Q: The target is a DUF3168 domain-containing protein from Alistipes, with this sequence: MTDFKIEILHLLETALPEMEQRIQAGAVDERTATPFAVYTVPEETPVRTLSGIAGYVTTFEITFYDNRYASVEQLRHRAIAALEGAKIDGKYCRYKSSSTEYFPDCDLHSVTLLFRIV

The starting design is a 73-residue minibinder: NDEEARRARIRRRIRRLLRRFLRRFGVRDFDQDFDVSDEEEVIRRLRRAGRGNERALNRALTLVYYLFALMNQ

The two are predicted to dock like this:
Amino acid sequence: MTDFKIEILHLLETALPEMEQRIQAGAVDERTATPFAVYTVPEETPVRTLSGIAGYVTTFEITFYDNRYASVEQLRHRAIAALEGAKIDGKYCRYKSSSTEYFPDCDLHSVTLLFRIV
Amino acid sequence: NDEEARRARIRRRIRRLLRRFLRRFGVRDFDQDFDVSDEEEVIRRLRRAGRGNERALNRALTLVYYLFALMNQ
């Protein structure tokens, strides 16, 4: 079983070289400089058949942060371009949705992207 | 001095952020005099309060770590 997260991260770092070593699981550590990103796998749903579990549909969530709205917008577009339709371990990555949020206490813009690997 | 003022401003931002997330996690009483200089204690409080709400907890931790990183520059 190939860890699809490693493949997704490799694609992202290749397309977004400024994000190298800036994409972390769950939460960032103390070395947090903008732009940075965090990812999770919030859902993994079995595909059931009469013979049992045939596979999984996995949701990959990544959030980009930066001080400028234009920067997170560009990161969103480049990330979608890198991942939409990508073949990962015999499955395909599909962009599903995104949402934005601004955090005034941190002066951070964020964009959260959801992808499905099917 | 300028550095002490800068750190004090960032600590106030950490306190506001911490209060907002703790309230979201159901903590109704938050001591406004809580000293946020202790990063490990801030993180422990967030993790305890945010158990069972992993997505919101991860967001809170990320923002708090970012502010601590700014303060320690």

Where do they meet?

A: Binder helix 3 lies against the target's strand residues Phe36, Tyr65, Phe103 and Leu108 and loop residues such as Val28 and Cys106. Arginines on helix 1 reach the target's Asp105. The structures are computed rather than measured, as is each verdict on whether binding rises, falls or holds. Each variant is compared with the reference, the best design so far.

Q: What does p.Leu17Trp/p.Tyr66His do to the binder?

A: It is predicted to impair binding severely. In the reference, Leu17 on helix 1 touches target Cys106, while Tyr66 on helix 3 rests against target Thr34, Phe36, Cys106 and Leu108 and hydrogen-bonds to Asn67. The variant cannot be placed reliably. Tryptophan may crowd the loop, and the smaller, more polar histidine may cover the hydrophobic patch poorly.

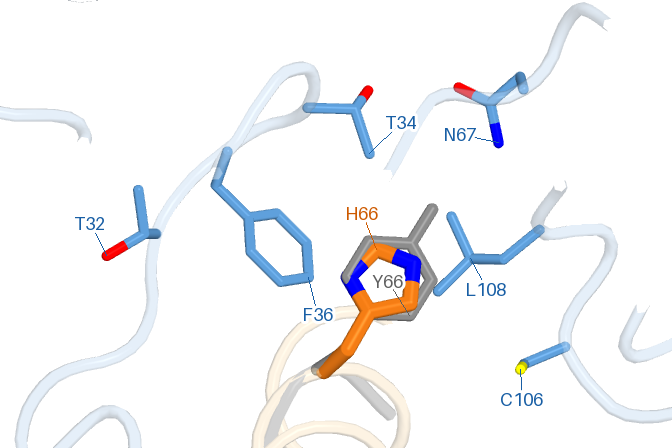
The p.Tyr66His substitution, with the old side chain gray, the new one orange, and target residues including Phe36, Asn67 and Leu108 blue. These views use one predicted model apiece and draw its polar contacts as dashes; the text counts only contacts that most of the models share.

Q: What about p.Ala8Arg/p.Leu18Ile?

A: The pair is predicted to be neutral, so the reference stays. Neither helix 1 position makes a lasting contact with the target before or after, which probably explains the tolerance.

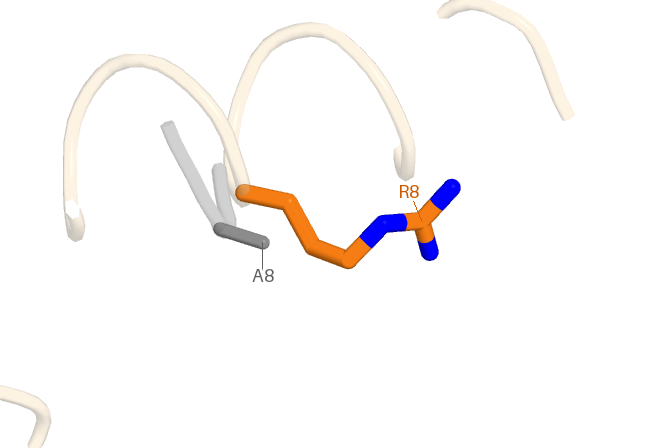
The p.Ala8Arg substitution, with no target residue near enough to draw.

Q: And p.Arg55Ser/p.Tyr66Glu?

A: This variant is much less likely to bind, by the model, and has no dependable bound structure. Serine cannot reproduce the salt bridge from Arg55 on helix 3 to target Glu61, and glutamate puts a charge where the Tyr66 ring meets hydrophobic side chains. Either could be costly.

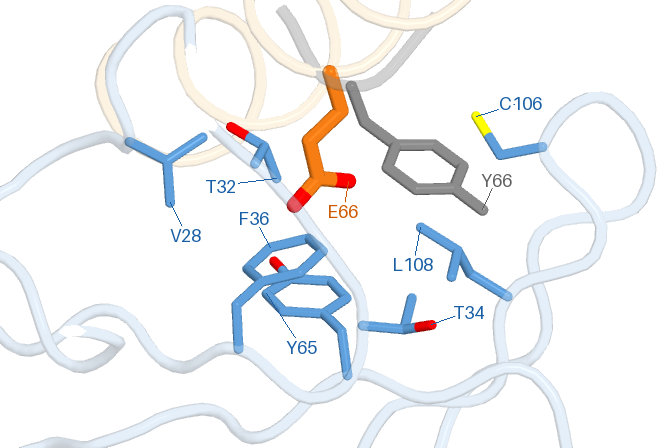
The p.Tyr66Glu substitution overlaid on the earlier design's pose, with target Thr34, Phe36, Cys106 and Leu108.

Q: How does p.Arg16His/p.Leu63Ser fare?

A: It is predicted to be strongly deleterious. Arg16 on helix 1 forms a salt bridge with target Asp105, and Leu63 on helix 3 sits against target Phe103 and Cys106. A mostly uncharged histidine and a small polar serine seem poor replacements, though the variant's placement is too uncertain to show new contacts.

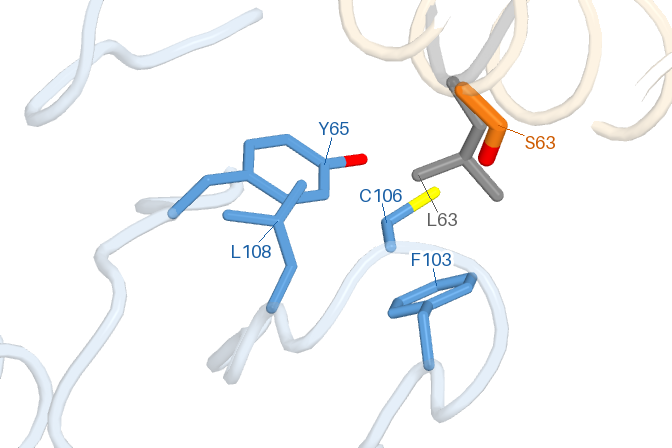
The p.Leu63Ser substitution beside target Tyr65, Phe103, Cys106 and Leu108.

Q: What happens with p.Leu67Phe/p.Ala69Glu, both on helix 3?

A: They are predicted to impair binding greatly, and no convincing complex emerges. In the reference, Leu67 contacts target Cys106, and Ala69 grazes target Glu30 and Thr32. Phenylalanine might be too bulky, or the new glutamate might repel Glu30.

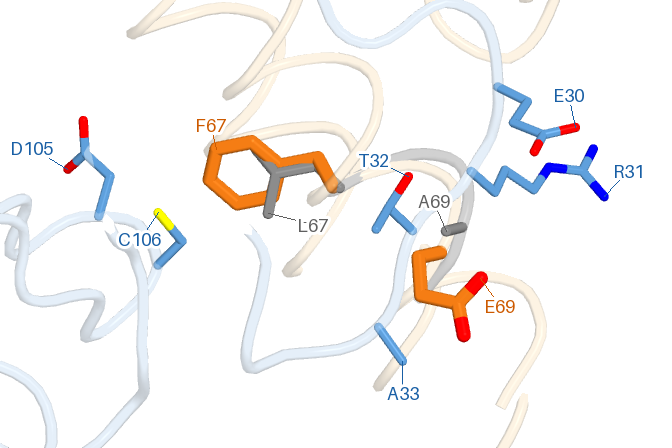
The p.Leu67Phe/p.Ala69Glu substitutions with target Glu30, Thr32, Asp105 and Cys106.

Q: What about p.Ala5Glu/p.Arg59Gln?

A: This variant is predicted to improve binding and becomes the reference. Position 5 on helix 1 has no stable target contact either way. On helix 3, Arg59 touches target Tyr65 and Phe103, hydrogen-bonds to that tyrosine and pairs with Glu101. Gln59 keeps only the Phe103 contact, while binder Leu63 gains one with target Tyr65. The shorter side chain may let the helix settle better, but the contacts do not fully explain the gain, and neither substitution is tested alone.

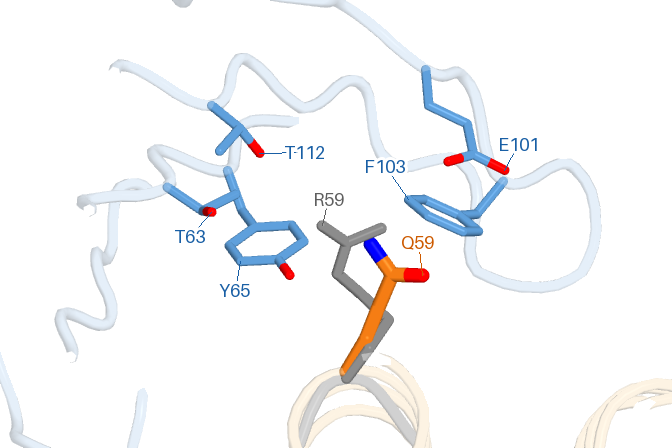
The p.Arg59Gln substitution near target Tyr65, Glu101 and Phe103.

Q: How does p.Tyr66His/p.Ala69Val compare?

A: By the model, it is far less likely to bind. His66 still reaches target Phe36 and Leu108 but loses Thr34, Cys106 and the hydrogen bond to Asn67. Val69 now leans on target Arg31. Thinner coverage by the smaller ring is a plausible cause, although valine may contribute.

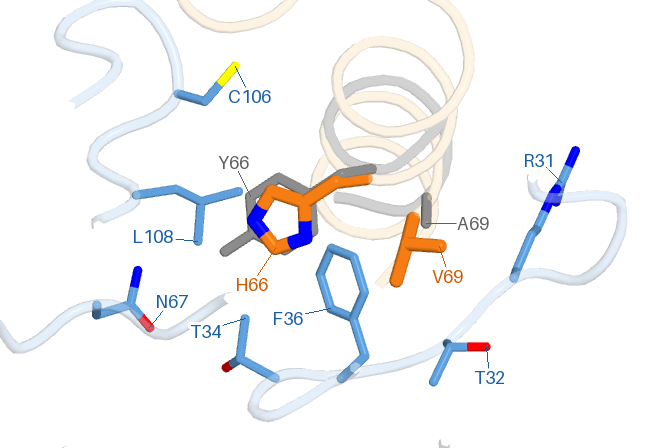
The p.Tyr66His/p.Ala69Val substitutions among target Arg31, Thr34, Phe36 and Leu108.

Q: And p.Arg16Glu/p.Ala69Val?

A: That pair is predicted to be deleterious. Glu16 loses the salt bridge and only brushes target Asp105, while Val69 hardly reaches target Glu30. Binder Arg13 still touches Asp105 but loses its hydrogen bond to that residue's backbone. An acid facing an acid probably unsettles helix 1 at this loop.

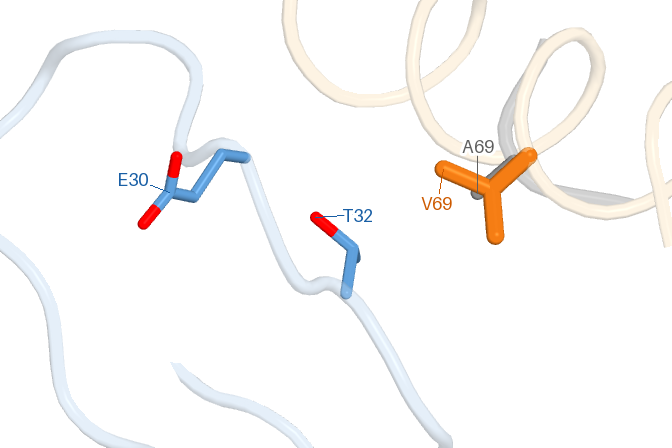
The p.Ala69Val substitution beside target Glu30 and Thr32.

Q: What does p.Gln59Glu/p.Leu63Gln do?

A: It is predicted to impair binding. Glu59 gives up target Phe103 and brings a negative charge close to Glu101. Gln63 retains target Phe103 and Cys106 but loses Tyr65. Charge repulsion and a polar amide on a hydrophobic surface could both matter.

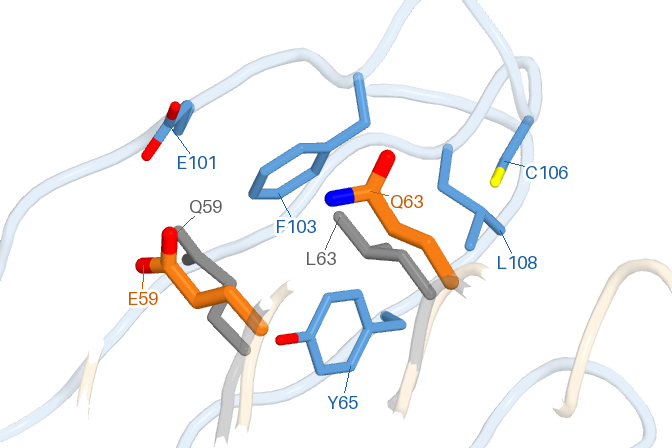
The p.Gln59Glu/p.Leu63Gln substitutions with target Tyr65, Glu101, Phe103 and Cys106.

Q: What is the outcome for p.Arg16His/p.Thr62Phe?

A: The variant is much less likely to bind, by the model. His16 loses the salt bridge to target Asp105. Thr62 on helix 3 sits against target Val28, Phe36 and Tyr65; Phe62 trades Val28 for Gln24 and Val38. The large ring reaches farther but may disturb how the helix sits, an effect that cannot be separated from the lost charge.

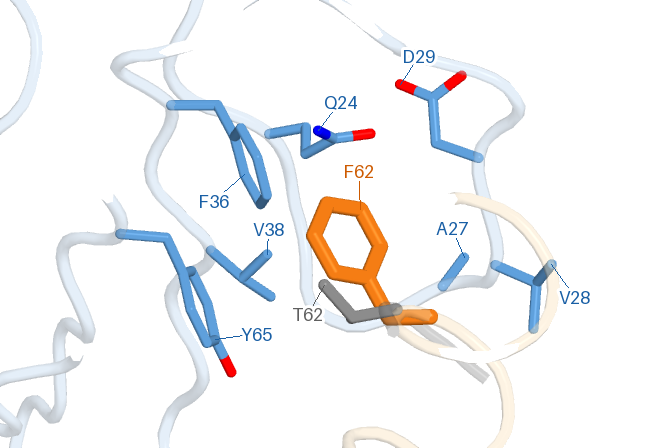
The p.Thr62Phe substitution among target Gln24, Val28, Phe36, Val38 and Tyr65.

Q: And p.Arg13Gln/p.Tyr65His in the binder?

A: These are predicted to be neutral and are not carried forward. Gln13 on helix 1 makes the same hydrogen bond as arginine to the target's Asp105 backbone, an interaction that needs no charge. His65 on helix 3 touches target Val28 as the tyrosine does. The hydrogen bond from binder Tyr66 to target Asn67 disappears without evident cost.

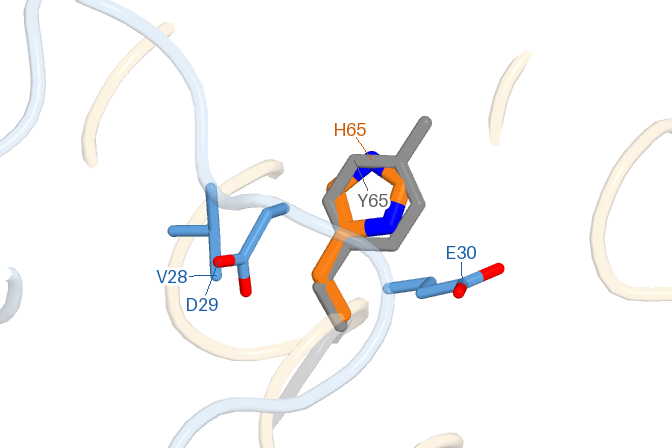
The binder's p.Tyr65His substitution near target Val28, Asp29 and Glu30.

Q: How about p.Gln59Leu/p.Tyr66Arg?

A: It is predicted to be highly deleterious. Leu59 preserves the contact with target Phe103, but Arg66 holds only target Thr34 and Leu108, losing Phe36, Cys106 and Asn67. Helix 1 also loses contacts with target Asp105 and Cys106. A flexible, charged chain seems a poor stand-in for the tyrosine ring.

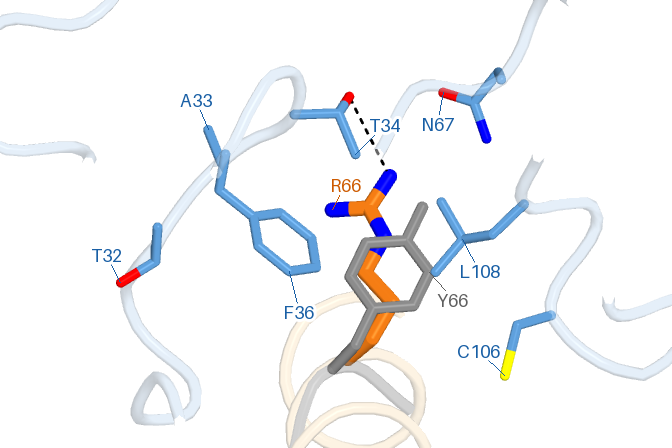
The p.Tyr66Arg substitution with target Thr34, Phe36, Cys106 and Leu108.

Q: What follows from p.Arg16Tyr/p.Arg20Leu?

A: Together they are predicted to impair binding sharply. Both helix 1 arginines form salt bridges with target Asp105. Tyr16 merely rests against it, and Leu20 makes no persistent target contact. Binder Arg13 also loses its hydrogen bond, suggesting that the charge pairs help hold the helix against this loop.

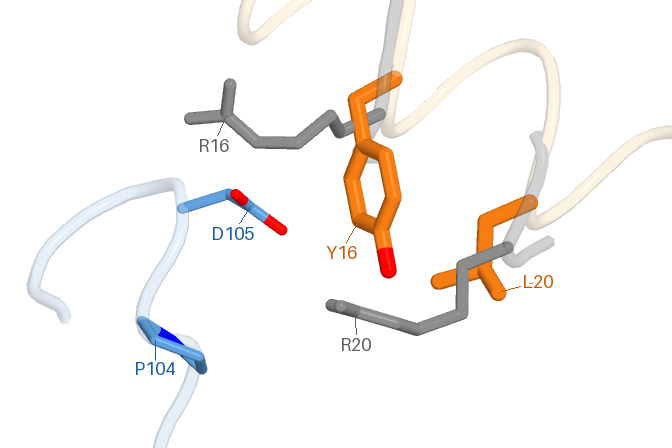
The p.Arg16Tyr/p.Arg20Leu substitutions beside target Pro104 and Asp105.

Q: What about p.Leu61Phe/p.Leu63Phe?

A: This variant is less likely to bind, by the model. Position 61 on helix 3 only skims the target near Ala27 with either side chain. Phe63 keeps target Phe103 and Cys106 but exchanges Tyr65 for Leu108. Several contacts appear elsewhere, so the contacts offer no clear explanation; the rigid ring may simply fit less well than leucine.

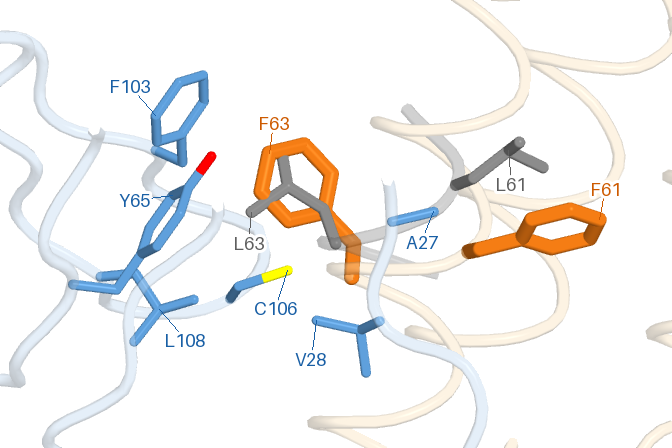
The p.Leu61Phe/p.Leu63Phe substitutions with target Ala27, Tyr65, Phe103 and Leu108.

Q: And p.Arg13Val/p.Leu63Gly?

A: The combination is predicted to be severely deleterious. Val13 touches target Asp105, but its side chain cannot hydrogen-bond. Gly63 loses target Tyr65 and Phe103 and scarcely meets Cys106, and binder Leu17 and Gln59 lose their packing too. Glycine probably leaves a cavity and may destabilize the helix.

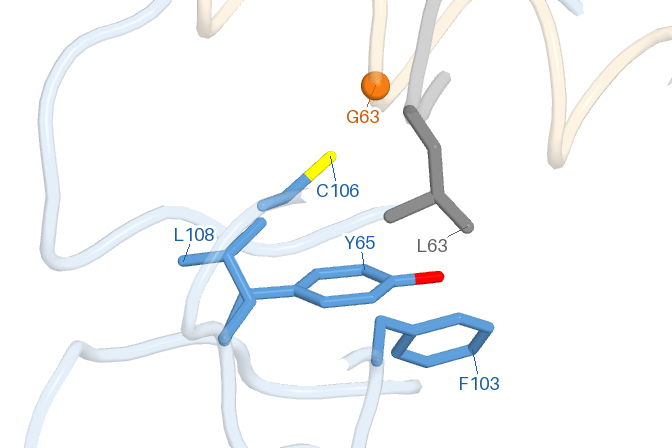
The p.Leu63Gly substitution facing target Tyr65, Phe103, Cys106 and Leu108.

Q: How does p.Ala8Arg/p.Thr62Val fare?

A: It is more likely to bind, by the model, and becomes the reference. Valine resembles threonine in shape, with a methyl replacing the hydroxyl. It keeps target Phe36 and Tyr65 and swaps Val28 for Ala27 and Val38. Binder Gln59 gains a hydrogen bond to target Tyr65, while binder Tyr66 loses its bond to Asn67. Arg8 has no lasting target contact and is part of an earlier neutral pair, so a better hydrophobic match at 62 is the likelier, though unproven, explanation.

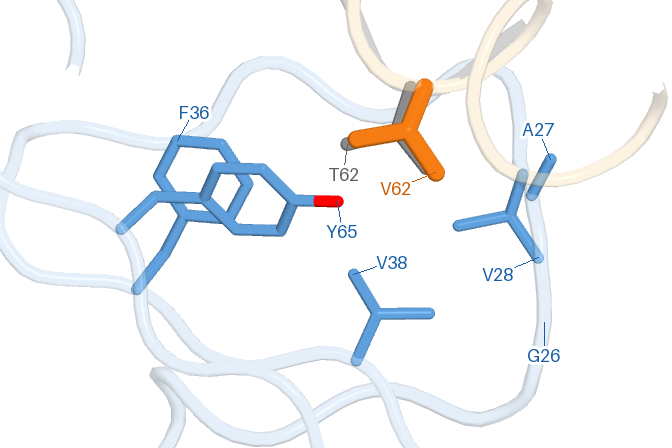
The p.Thr62Val substitution among target Ala27, Phe36, Val38 and Tyr65.

Q: What does p.Val62Thr/p.Ala69Phe do?

A: It is predicted to impair binding. Thr62 returns to target Val28 and gives up Ala27 and Val38, and binder Gln59 and Leu63 lose their contacts with target Tyr65. Phe69 spreads over target Arg31, Thr32 and Ala33, where alanine only grazes Arg31, yet brings no net benefit. This fits a preference for valine at 62, though phenylalanine may carry its own cost.

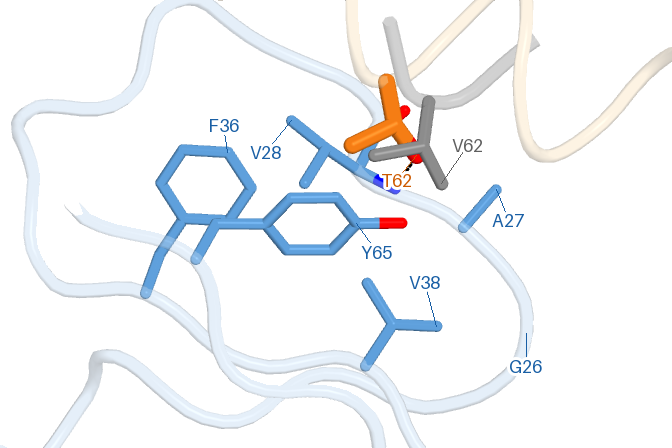
The p.Val62Thr substitution among target Ala27, Val28, Phe36 and Val38.

Q: What about p.Arg16Ile/p.Arg55Gln?

A: These are predicted to be deleterious. Ile16 touches target Asp105 and Gln55 hydrogen-bonds to target Glu61, each in place of a salt bridge. The hydrogen bonds from binder Arg13 and Gln59 also vanish. Neutral contacts apparently do not make up for charge pairing at one or both sites.

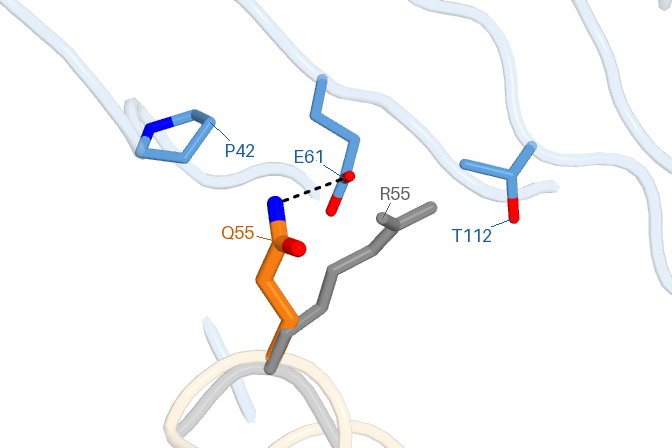
The p.Arg55Gln substitution near target Pro42, Glu61 and Thr112.

Q: And p.Arg16Lys/p.Leu63Trp?

A: By the model, this variant is far less likely to bind, and its position on the target is unresolved. Lysine keeps the charge that pairs with target Asp105, though not arginine's geometry. Tryptophan may be too large for leucine's place against target Tyr65, Phe103 and Cys106. Either could be responsible.

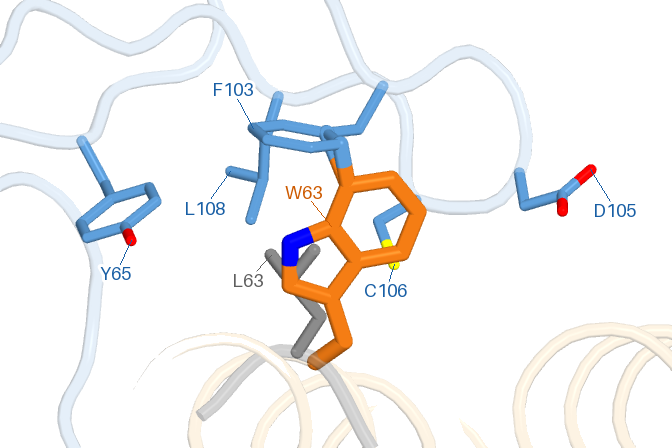
The p.Leu63Trp substitution with target Tyr65, Phe103, Cys106 and Leu108.

Q: Which design is best overall?

A: The one carrying p.Ala5Glu/p.Ala8Arg/p.Arg59Gln/p.Thr62Val, which is predicted to improve binding over the start: NDEEERRRRIRRRIRRLLRRFLRRFGVRDFDQDFDVSDEEEVIRRLRRAGRGNERALNQALVLVYYLFALMNQ

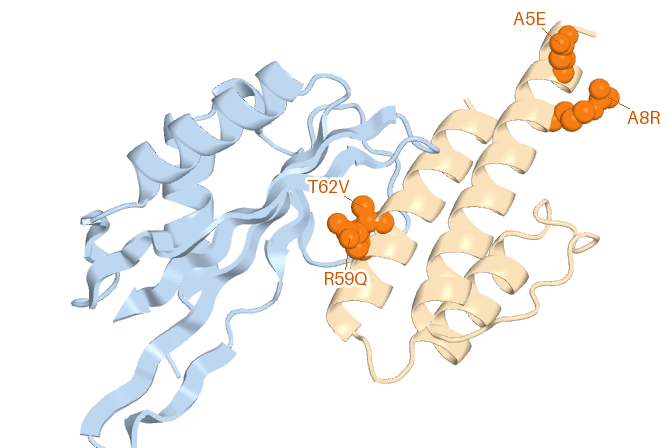
The whole final complex, with the target pale blue, the binder pale orange and side chains that differ from the start as orange spheres.

Q: What does this target want from a binder?

A: The predictions favor a closely fitted hydrophobic face on helix 3: a small nonpolar valine at 62 against target Phe36 and Val38, a medium-sized leucine at 63 against target Tyr65, Phe103 and Cys106, and tyrosine at 66 across target Phe36, Cys106 and Leu108. That tyrosine's ring appears to matter more than its hydrogen bond. Binder Leu17 and Leu67 add cover at target Cys106, and a neutral glutamine suits position 59.

Around this face, they favor arginines at 16 and 20 for target Asp105 and at 55 for target Glu61, with a hydrogen-bond donor at 13. They argue against acids facing the target's acids, removing those arginines, a bulky ring at 62, tiny, polar or aromatic residues at 63, and histidine or charged residues at 66. Because the substitutions come in pairs, these preferences are inferences, firmest where several variants agree, as at binder positions 16, 63 and 66.